Biochemist: The target is an ArsR family transcriptional regulator from a Thermoprotei archaeon: MSEEYSRLVGNIALREIINSLKSGEKTVNAIVEDLKKVSPSGITPLAVELYLWLLQQKGYVQAKGSGPNATYTITDKWKELESKAAK

The starting nanobody, numbered sequentially rather than by an antibody scheme, is: QVQLQESGGGLVQPGGSLRLSCTASESIFRGFIMGWYRQISGKERELVARISPTGGLTDYSDSVKGRFTITRDNTKNTVYLQMNSLKRGDTAVYYCNAATFLDFDLSYIWGQGTQVTVSS

The predicted pose of the binder on its target:
Amino acid sequence: MSEEYSRLVGNIALREIINSLKSGEKTVNAIVEDLKKVSPSGITPLAVELYLWLLQQKGYVQAKGSGPNATYTITDKWKELESKAAK
Amino acid sequence: QVQLQESGGGLVQPGGSLRLSCTASESIFRGFIMGWYRQISGKERELVARISPTGGLTDYSDSVKGRFTITRDNTKNTVYLQMNSLKRGDTAVYYCNAATFLDFDLSYIWGQGTQVTVSS
């Protein structure tokens, strides 16, 4: 079992960002709106942006474009990590 | 404890240039994502520019692309924002931000801000 997967999904913000992106390509603002549905009081656009940067550095998310209109998608690297952890 | 000190703000005419500096108080700076944000009066604080710990990746808001450049000097624990072709709409308080992750836990620090005023 991947320790990295477990620690990542144990962080509520990271888990919910990944869950938001499972339905398709999204901007930061769209992700923030999805997260408000599950945790309306604790999520700022700044925190979402920084968590996305972390996920990009680890290769689990990739961006198209830049600035406020940039969009984000889950990578095959994440899908492999999640698939291995399901066993 | 890490502290951030901004400098370089001031009054400038439209079309002019300014360079902002932000120096961290400790050498652990090289592991931080550094950014410049601004607060235009009556609006929420917004991203201006952001730079990865190694300097290899940068991100800019659309309103400043081609006019502003973020750079960092990890030997001086300093991040810079070169602002060219300044417009009245760039008038704001500019804040330095340093962010890092301990494992998956996000931590970040704000500077006190420096005023940039673009006026004739």
């Amino acid at each position: 079992m991947s320790e990295e997967y477990s620690r990542l999904v144990g962080n509520i913000a990271l888990r919910e960002i990944i869950n938001s992106l499972k339905s398709g390509e999204k901007t930061v603002n769209a992700i923030v709106e999805d997260l408000k549905k599950v945790s309306p009081s604790g999520i700022t656009p700044l925190a979402v942006e920084l968590y996305l940067w972390l996920l990009q550095q680890k290769g689990y998310v990739q961006a198209k474009g830049s600035g406020p209109n940039a969009t984000y998608t889950i990578t095959d690297k994440w899908k492999e990590l999640e698939s291995k952890a399901a066993k | 404890q890490v502290q951030l000190q901004e400098s370089g703000g001031g009054l400038v005419q439209p079309g002019g240039s300014l360079r902002l500096s932000c120096t961290a108080s400790e050498s652990i700076f090289r592991g931080f994502i550094m950014g410049w944000y601004r607060q235009i009066s009556g609006k929420e604080r917004e991203l201006v520019a952001r730079i990865s710990p190694t300097g290899g990746l940068t991100d800019y808001s659309d309103s400043v692309k081609g006019r502003f450049t973020i750079t960092r000097d990890n030997t001086k624990n300093t991040v810079y924002l070169q602002m060219n072709s300044l417009k009245r709409g760039d008038t704001a308080v500019y804040y330095c931000n340093a962010a890092t992750f301990l494992d998956f836990d996000l931590s970040y620090i704000w500077g006190q801000g420096t005023q940039v005023t673009v006026s004739s």

How does it sit?

Structural biologist: It has no reliably predicted position on the target. All structures and binding effects here are computed, not measured. Each design is compared with the template, the best sequence so far.

Biochemist: How would you characterise D103N/L106M, in CDR3?

Structural biologist: Predicted binding is impaired. A charge goes and a leucine becomes more flexible, but neither pose is dependable enough to explain why.

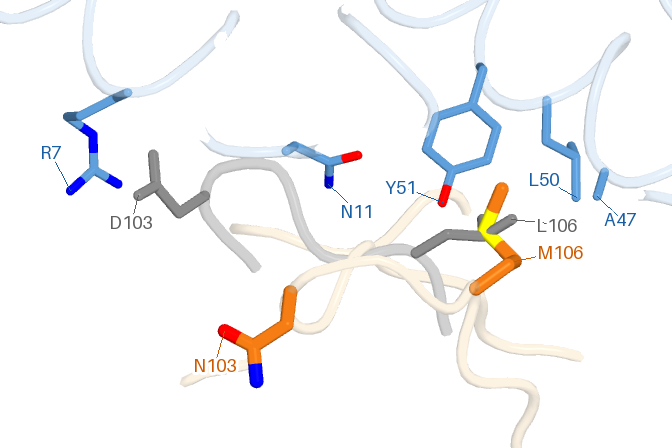
D103N/L106M near target Arg7 and Tyr51, with old side chains gray, new ones orange and target residues blue. The close-ups each come from a single predicted structure, whose polar contacts are dashed; the discussion ignores those that don't recur across predictions.

Biochemist: True or false: S52F/F104R weakens binding.

Structural biologist: True, in the prediction. CDR2 gains an aromatic ring and CDR3 trades one for a charge, with the placement still uncertain.

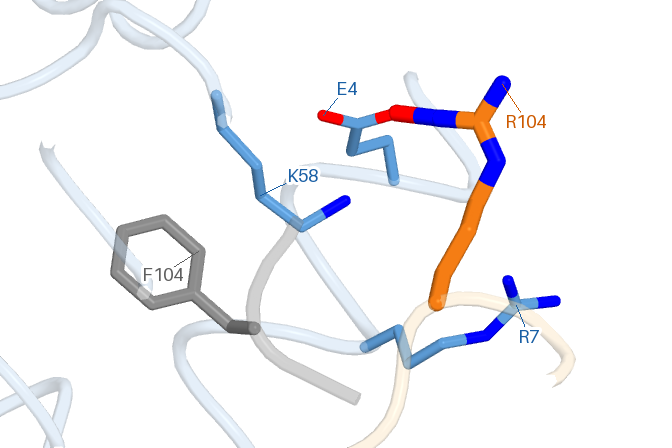
F104R near target Glu4, Arg7 and Lys58, with the old binder overlaid on the new pose.

Biochemist: Does A99V/F104L disrupt association?

Structural biologist: Yes, computed association suffers. Both CDR3 positions stay hydrophobic, but there are no trustworthy contacts to interpret.

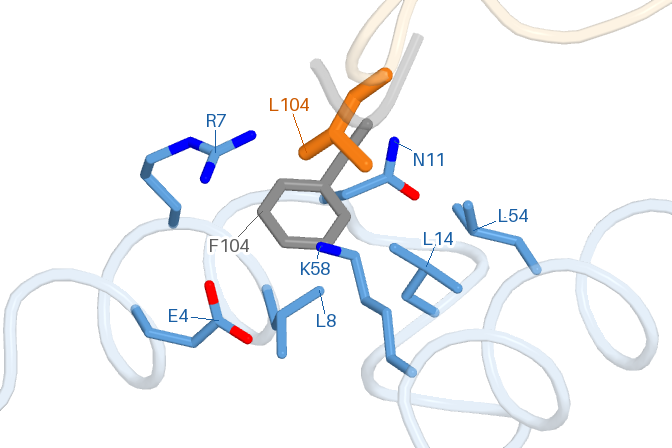
F104L near target Arg7, Leu14 and Leu54.

Biochemist: Is D59Y/L106F an improvement?

Structural biologist: No, it's a predicted step backward. Extra rings in CDR2 and CDR3 leave the pose unresolved.

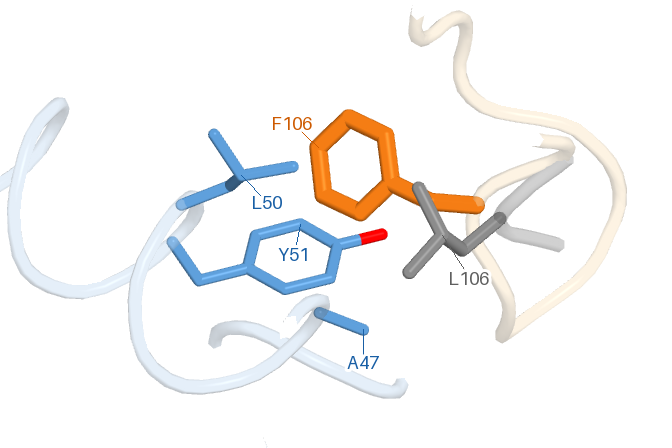
L106F near target Ala47, Leu50 and Tyr51, with the old binder overlaid on the new pose.

Biochemist: Where does D103E/D105W land?

Structural biologist: Below the template in predicted binding. A longer acid and a bulky indole in CDR3 bring no settled pose either, so the starting sequence stays.

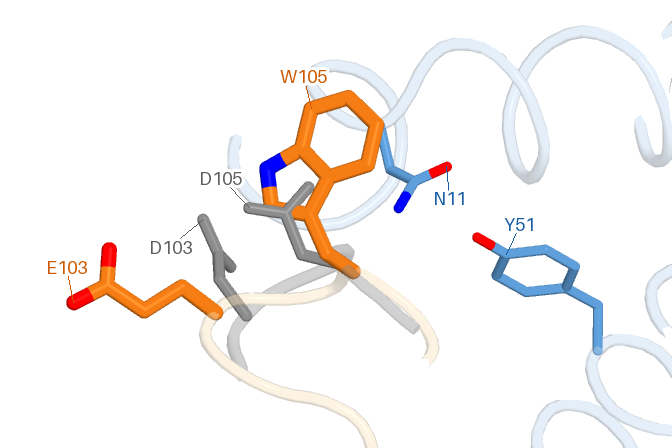
D103E/D105W near target Asn11 and Tyr51, with the old binder overlaid on the new pose.

Biochemist: What is the outcome of P53K/N97M?

Structural biologist: Predicted binding improves, making this the template. A credible pose appears, with CDR3's Met97 grazing target Leu50, while CDR2's Lys53 finds no lasting partner. Methionine plausibly suits that greasy helical surface better than asparagine, though removing the proline could matter too.

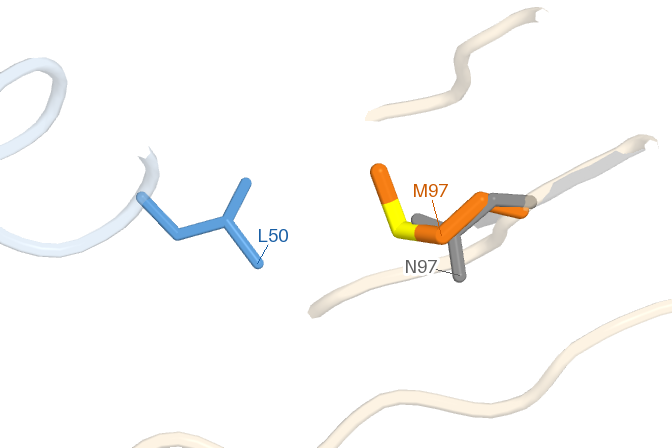
N97M beside target Leu50.

Biochemist: True or false: L57R/F101Y makes a weaker binder.

Structural biologist: False; predicted binding barely shifts, and the template stays. In CDR2, arginine only brushes target Trp53 and Gln57, where leucine packs against them. In CDR3, Tyr101 gives up phenylalanine's contact with target Tyr51 but hydrogen-bonds to the target's Leu50 backbone. Gains and losses may cancel.

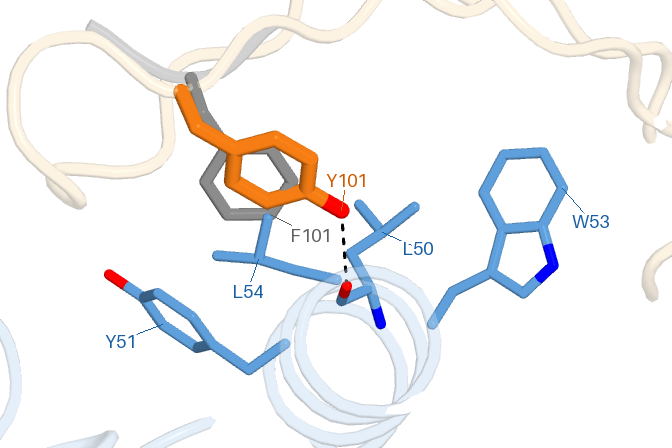
F101Y among target Leu50, Tyr51, Trp53 and Leu54.

Biochemist: Does I33D/G56K disrupt association?

Structural biologist: No, predicted association is strongly promoted, and both substitutions are carried forward. CDR1's Ile33 merely rests against target Trp53; aspartate keeps that contact and hydrogen-bonds to Trp53 and Gln57. A carboxylate suits their NH donors, which may outweigh the lost salt bridge from binder Arg50 to target Glu49. CDR2's Lys56 has no steady contact, but an indirect contribution remains possible.

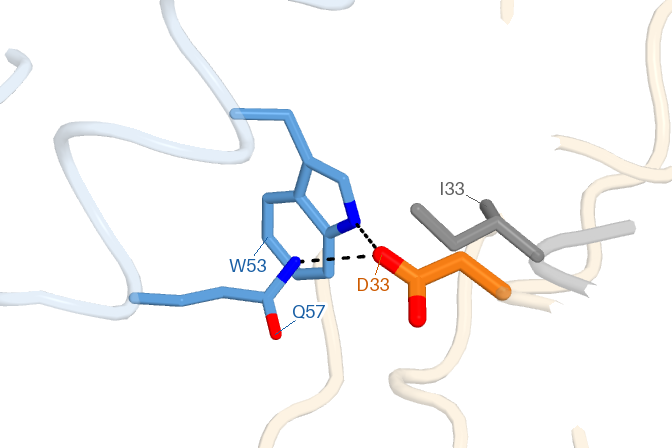
I33D beside target Trp53 and Gln57.

Biochemist: Is D33T/Y108V better than this template?

Structural biologist: No, its predicted binding is worse. Thr33 keeps the hydrogen bond to target Trp53 but loses the one to Gln57. In CDR3, the smaller Val108 retains target Leu50 but not Leu46, and binder Phe104 slips off target Leu14 and Leu54. New contacts elsewhere apparently don't compensate.

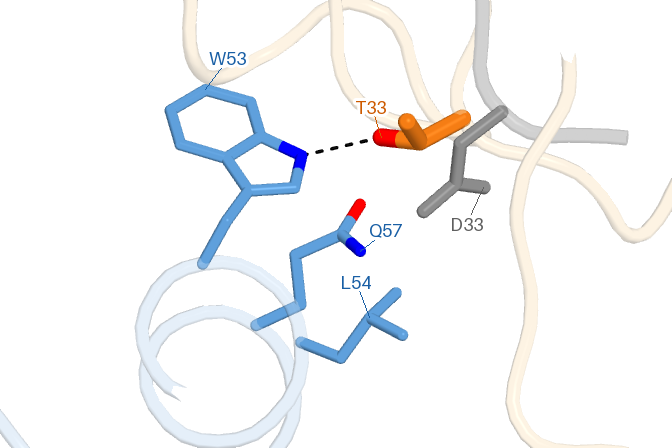
D33T near target Trp53, Leu54 and Gln57.

Biochemist: Where does L57S/F104Y fall?

Structural biologist: On par in the prediction, so it isn't kept. Binder Ser57 swaps packing on target Gln57 for a hydrogen bond, while binder Asp33 loses its own bond to that glutamine. Tyr104 retains phenylalanine's contacts with target Arg7, Asn11, Leu14, Leu54 and Lys58 and adds Leu8, suggesting either ring fits.

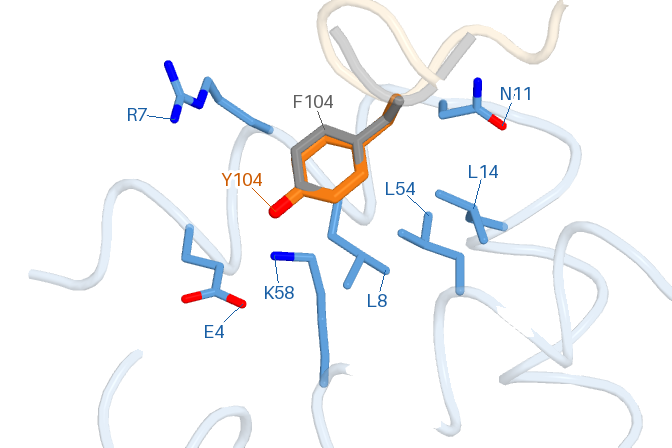
F104Y among target Arg7, Leu8, Asn11, Leu14, Leu54 and Lys58.

Biochemist: How would you describe T54D/T58I, in CDR2?

Structural biologist: Predicted binding is essentially unchanged, as is the template. Binder position 54 has no steady contact either way, and 58 only skims target Trp53, so both seem peripheral.

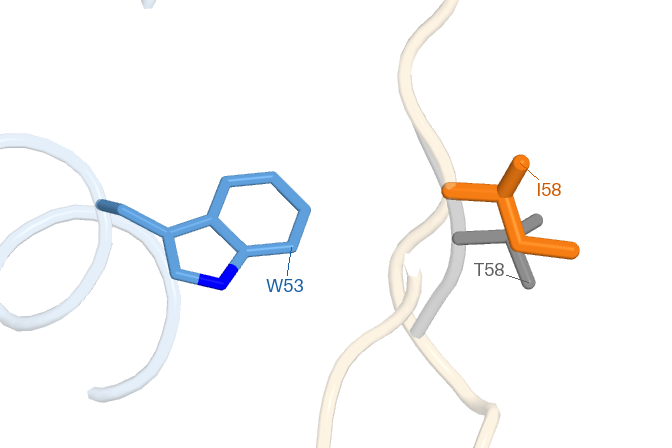
T58I near target Trp53.

Biochemist: True or false: D33W/M97W weakens binding.

Structural biologist: True, it is predicted to be far weaker. Trp33 lies against target Trp53 without either of aspartate's hydrogen bonds. Trp97 reaches target Leu46 as well as Leu50, but CDR2 loses packing on target Trp53 and Gln57. The two large rings may push that loop away.

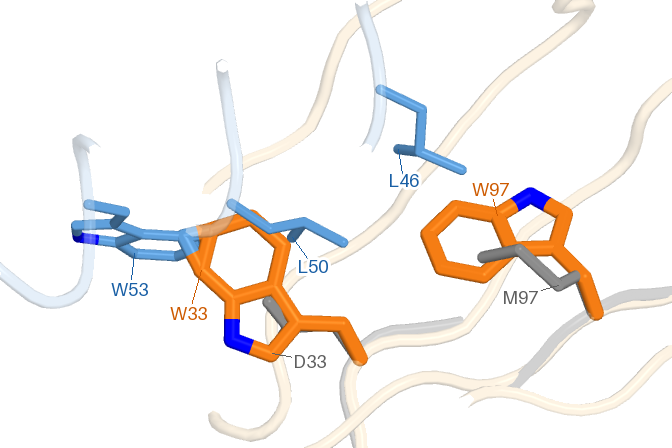
D33W/M97W near target Leu46, Leu50 and Trp53, with the old binder overlaid on the new pose.

Biochemist: Does L57Y/F101Y disrupt association?

Structural biologist: No, computed association is promoted, and this becomes the template. Binder Tyr57 preserves leucine's packing on target Trp53 and Gln57 and adds a hydrogen bond to the Gln57 backbone. Tyr101 again leaves target Tyr51, packs against Leu50 and Leu54, and bonds to the Leu50 backbone. Tyrosine seems apt because its ring covers the helix while its hydroxyl can reach the main chain. The earlier F101Y design had a different template, so the credit can't be divided.

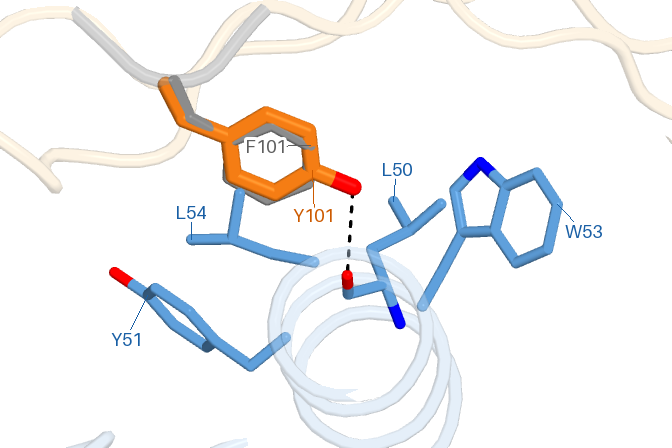
F101Y beside target Leu50, Tyr51, Trp53 and Leu54.

Biochemist: Is D103E/L106F an improvement?

Structural biologist: No, it's a large predicted step backward. Asp103 forms a salt bridge with target Arg7, which glutamate loses despite having the same charge. Phe106 covers target Ala47, Leu50 and Tyr51 as leucine does, but the binder's backbone hydrogen bond to Tyr51 disappears. Length and shape probably matter here.

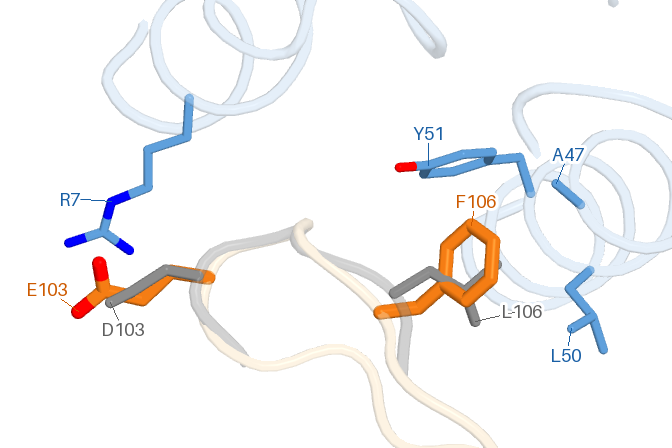
D103E/L106F near target Arg7, Ala47, Leu50 and Tyr51.

Biochemist: Where does I51R/Y101D land?

Structural biologist: Far below the template in predicted binding. CDR2 position 51 hardly reaches target Trp53 with either residue. Asp101 keeps only target Leu54, losing the packing and hydrogen bond at Leu50, and binder Leu106 loses its bond to target Tyr51. A short acid likely suits these leucines poorly, and new polar contacts with target Glu49 don't rescue the design.

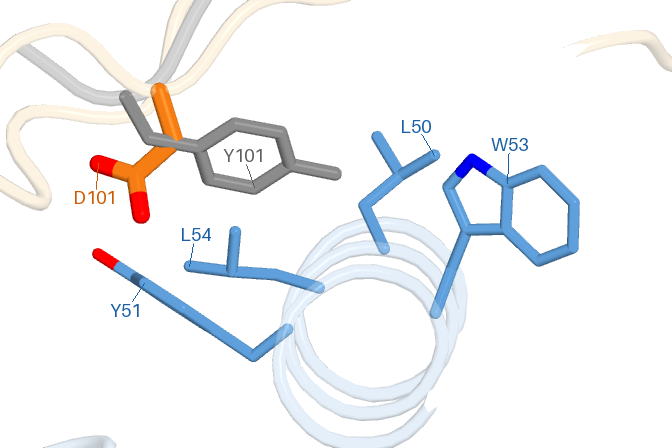
Y101D near target Leu50, Tyr51, Trp53 and Leu54.

Biochemist: What is the outcome of L106I/Y108D?

Structural biologist: Predicted binding is severely impaired. Ile106 keeps leucine's packing but not its backbone bond to target Tyr51. Tyr108 covers target Leu46 and Leu50, whereas aspartate scarcely meets Leu46. Binder Met97 also leaves target Leu50, and binder Tyr57 loses its hydrogen bond. Replacing a ring with a charge may loosen the whole hydrophobic patch.

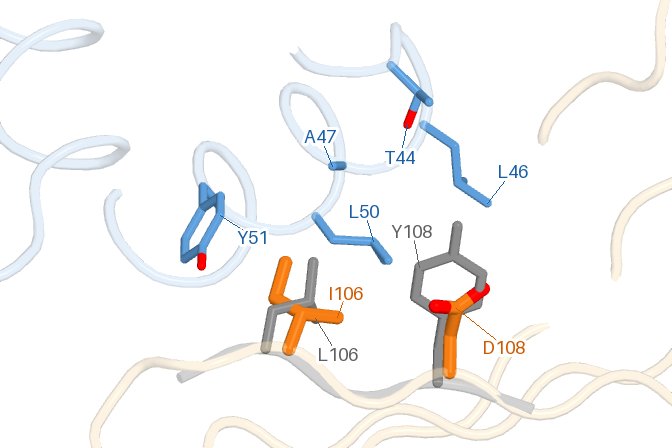
L106I/Y108D near target Leu46, Ala47, Leu50 and Tyr51.

Biochemist: True or false: Y101D/D103G makes a weaker binder.

Structural biologist: True, far weaker by prediction. The pose becomes unreliable, plausibly because the substitutions remove both the ring on target Leu50 and Leu54 and the acid paired with target Arg7.

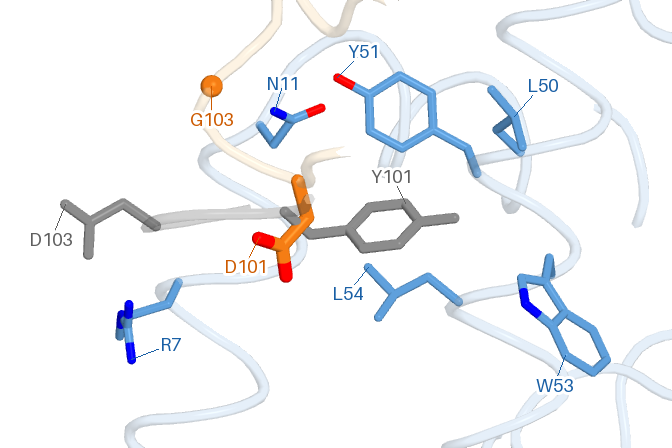
Y101D/D103G near target Arg7, Leu50 and Leu54, with the variant overlaid on the earlier design's pose.

Biochemist: Which design is best overall?

Structural biologist: The one carrying I33D/P53K/G56K/L57Y/N97M/F101Y, with a confidently modelled interface and far better predicted binding than the start: QVQLQESGGGLVQPGGSLRLSCTASESIFRGFDMGWYRQISGKERELVARISKTGKYTDYSDSVKGRFTITRDNTKNTVYLQMNSLKRGDTAVYYCMAATYLDFDLSYIWGQGTQVTVSS

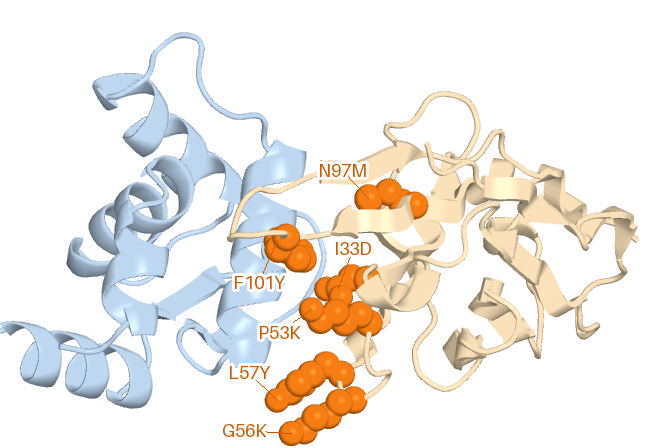
The final complex, with the target pale blue, the binder pale orange and side chains that differ from the start as orange spheres.

Biochemist: What does this target want from a binder?

Structural biologist: The predictions favor hydrophobic cover for its helical leucines, with well-placed polar contacts around it. In the binder's CDR3, that means Met97, Ala99, Tyr101, Leu106 and Tyr108 around target Leu50, and phenylalanine or tyrosine at 104 against target Leu14 and Leu54. Framework Tyr37 and Trp110 cover target Leu46.

For polar contacts, they favor binder Asp33 and Tyr57 at target Trp53 and Gln57, Asp103 at target Arg7, and Leu106's backbone bond to target Tyr51. Framework Asp62 also bonds to target Ser66.

Since the substitutions come in pairs, individual preferences are inferred. Still, the predictions argue against acids at binder positions 101 and 108, tryptophans together at 33 and 97, and replacing Asp103 or Leu106, even with similar residues.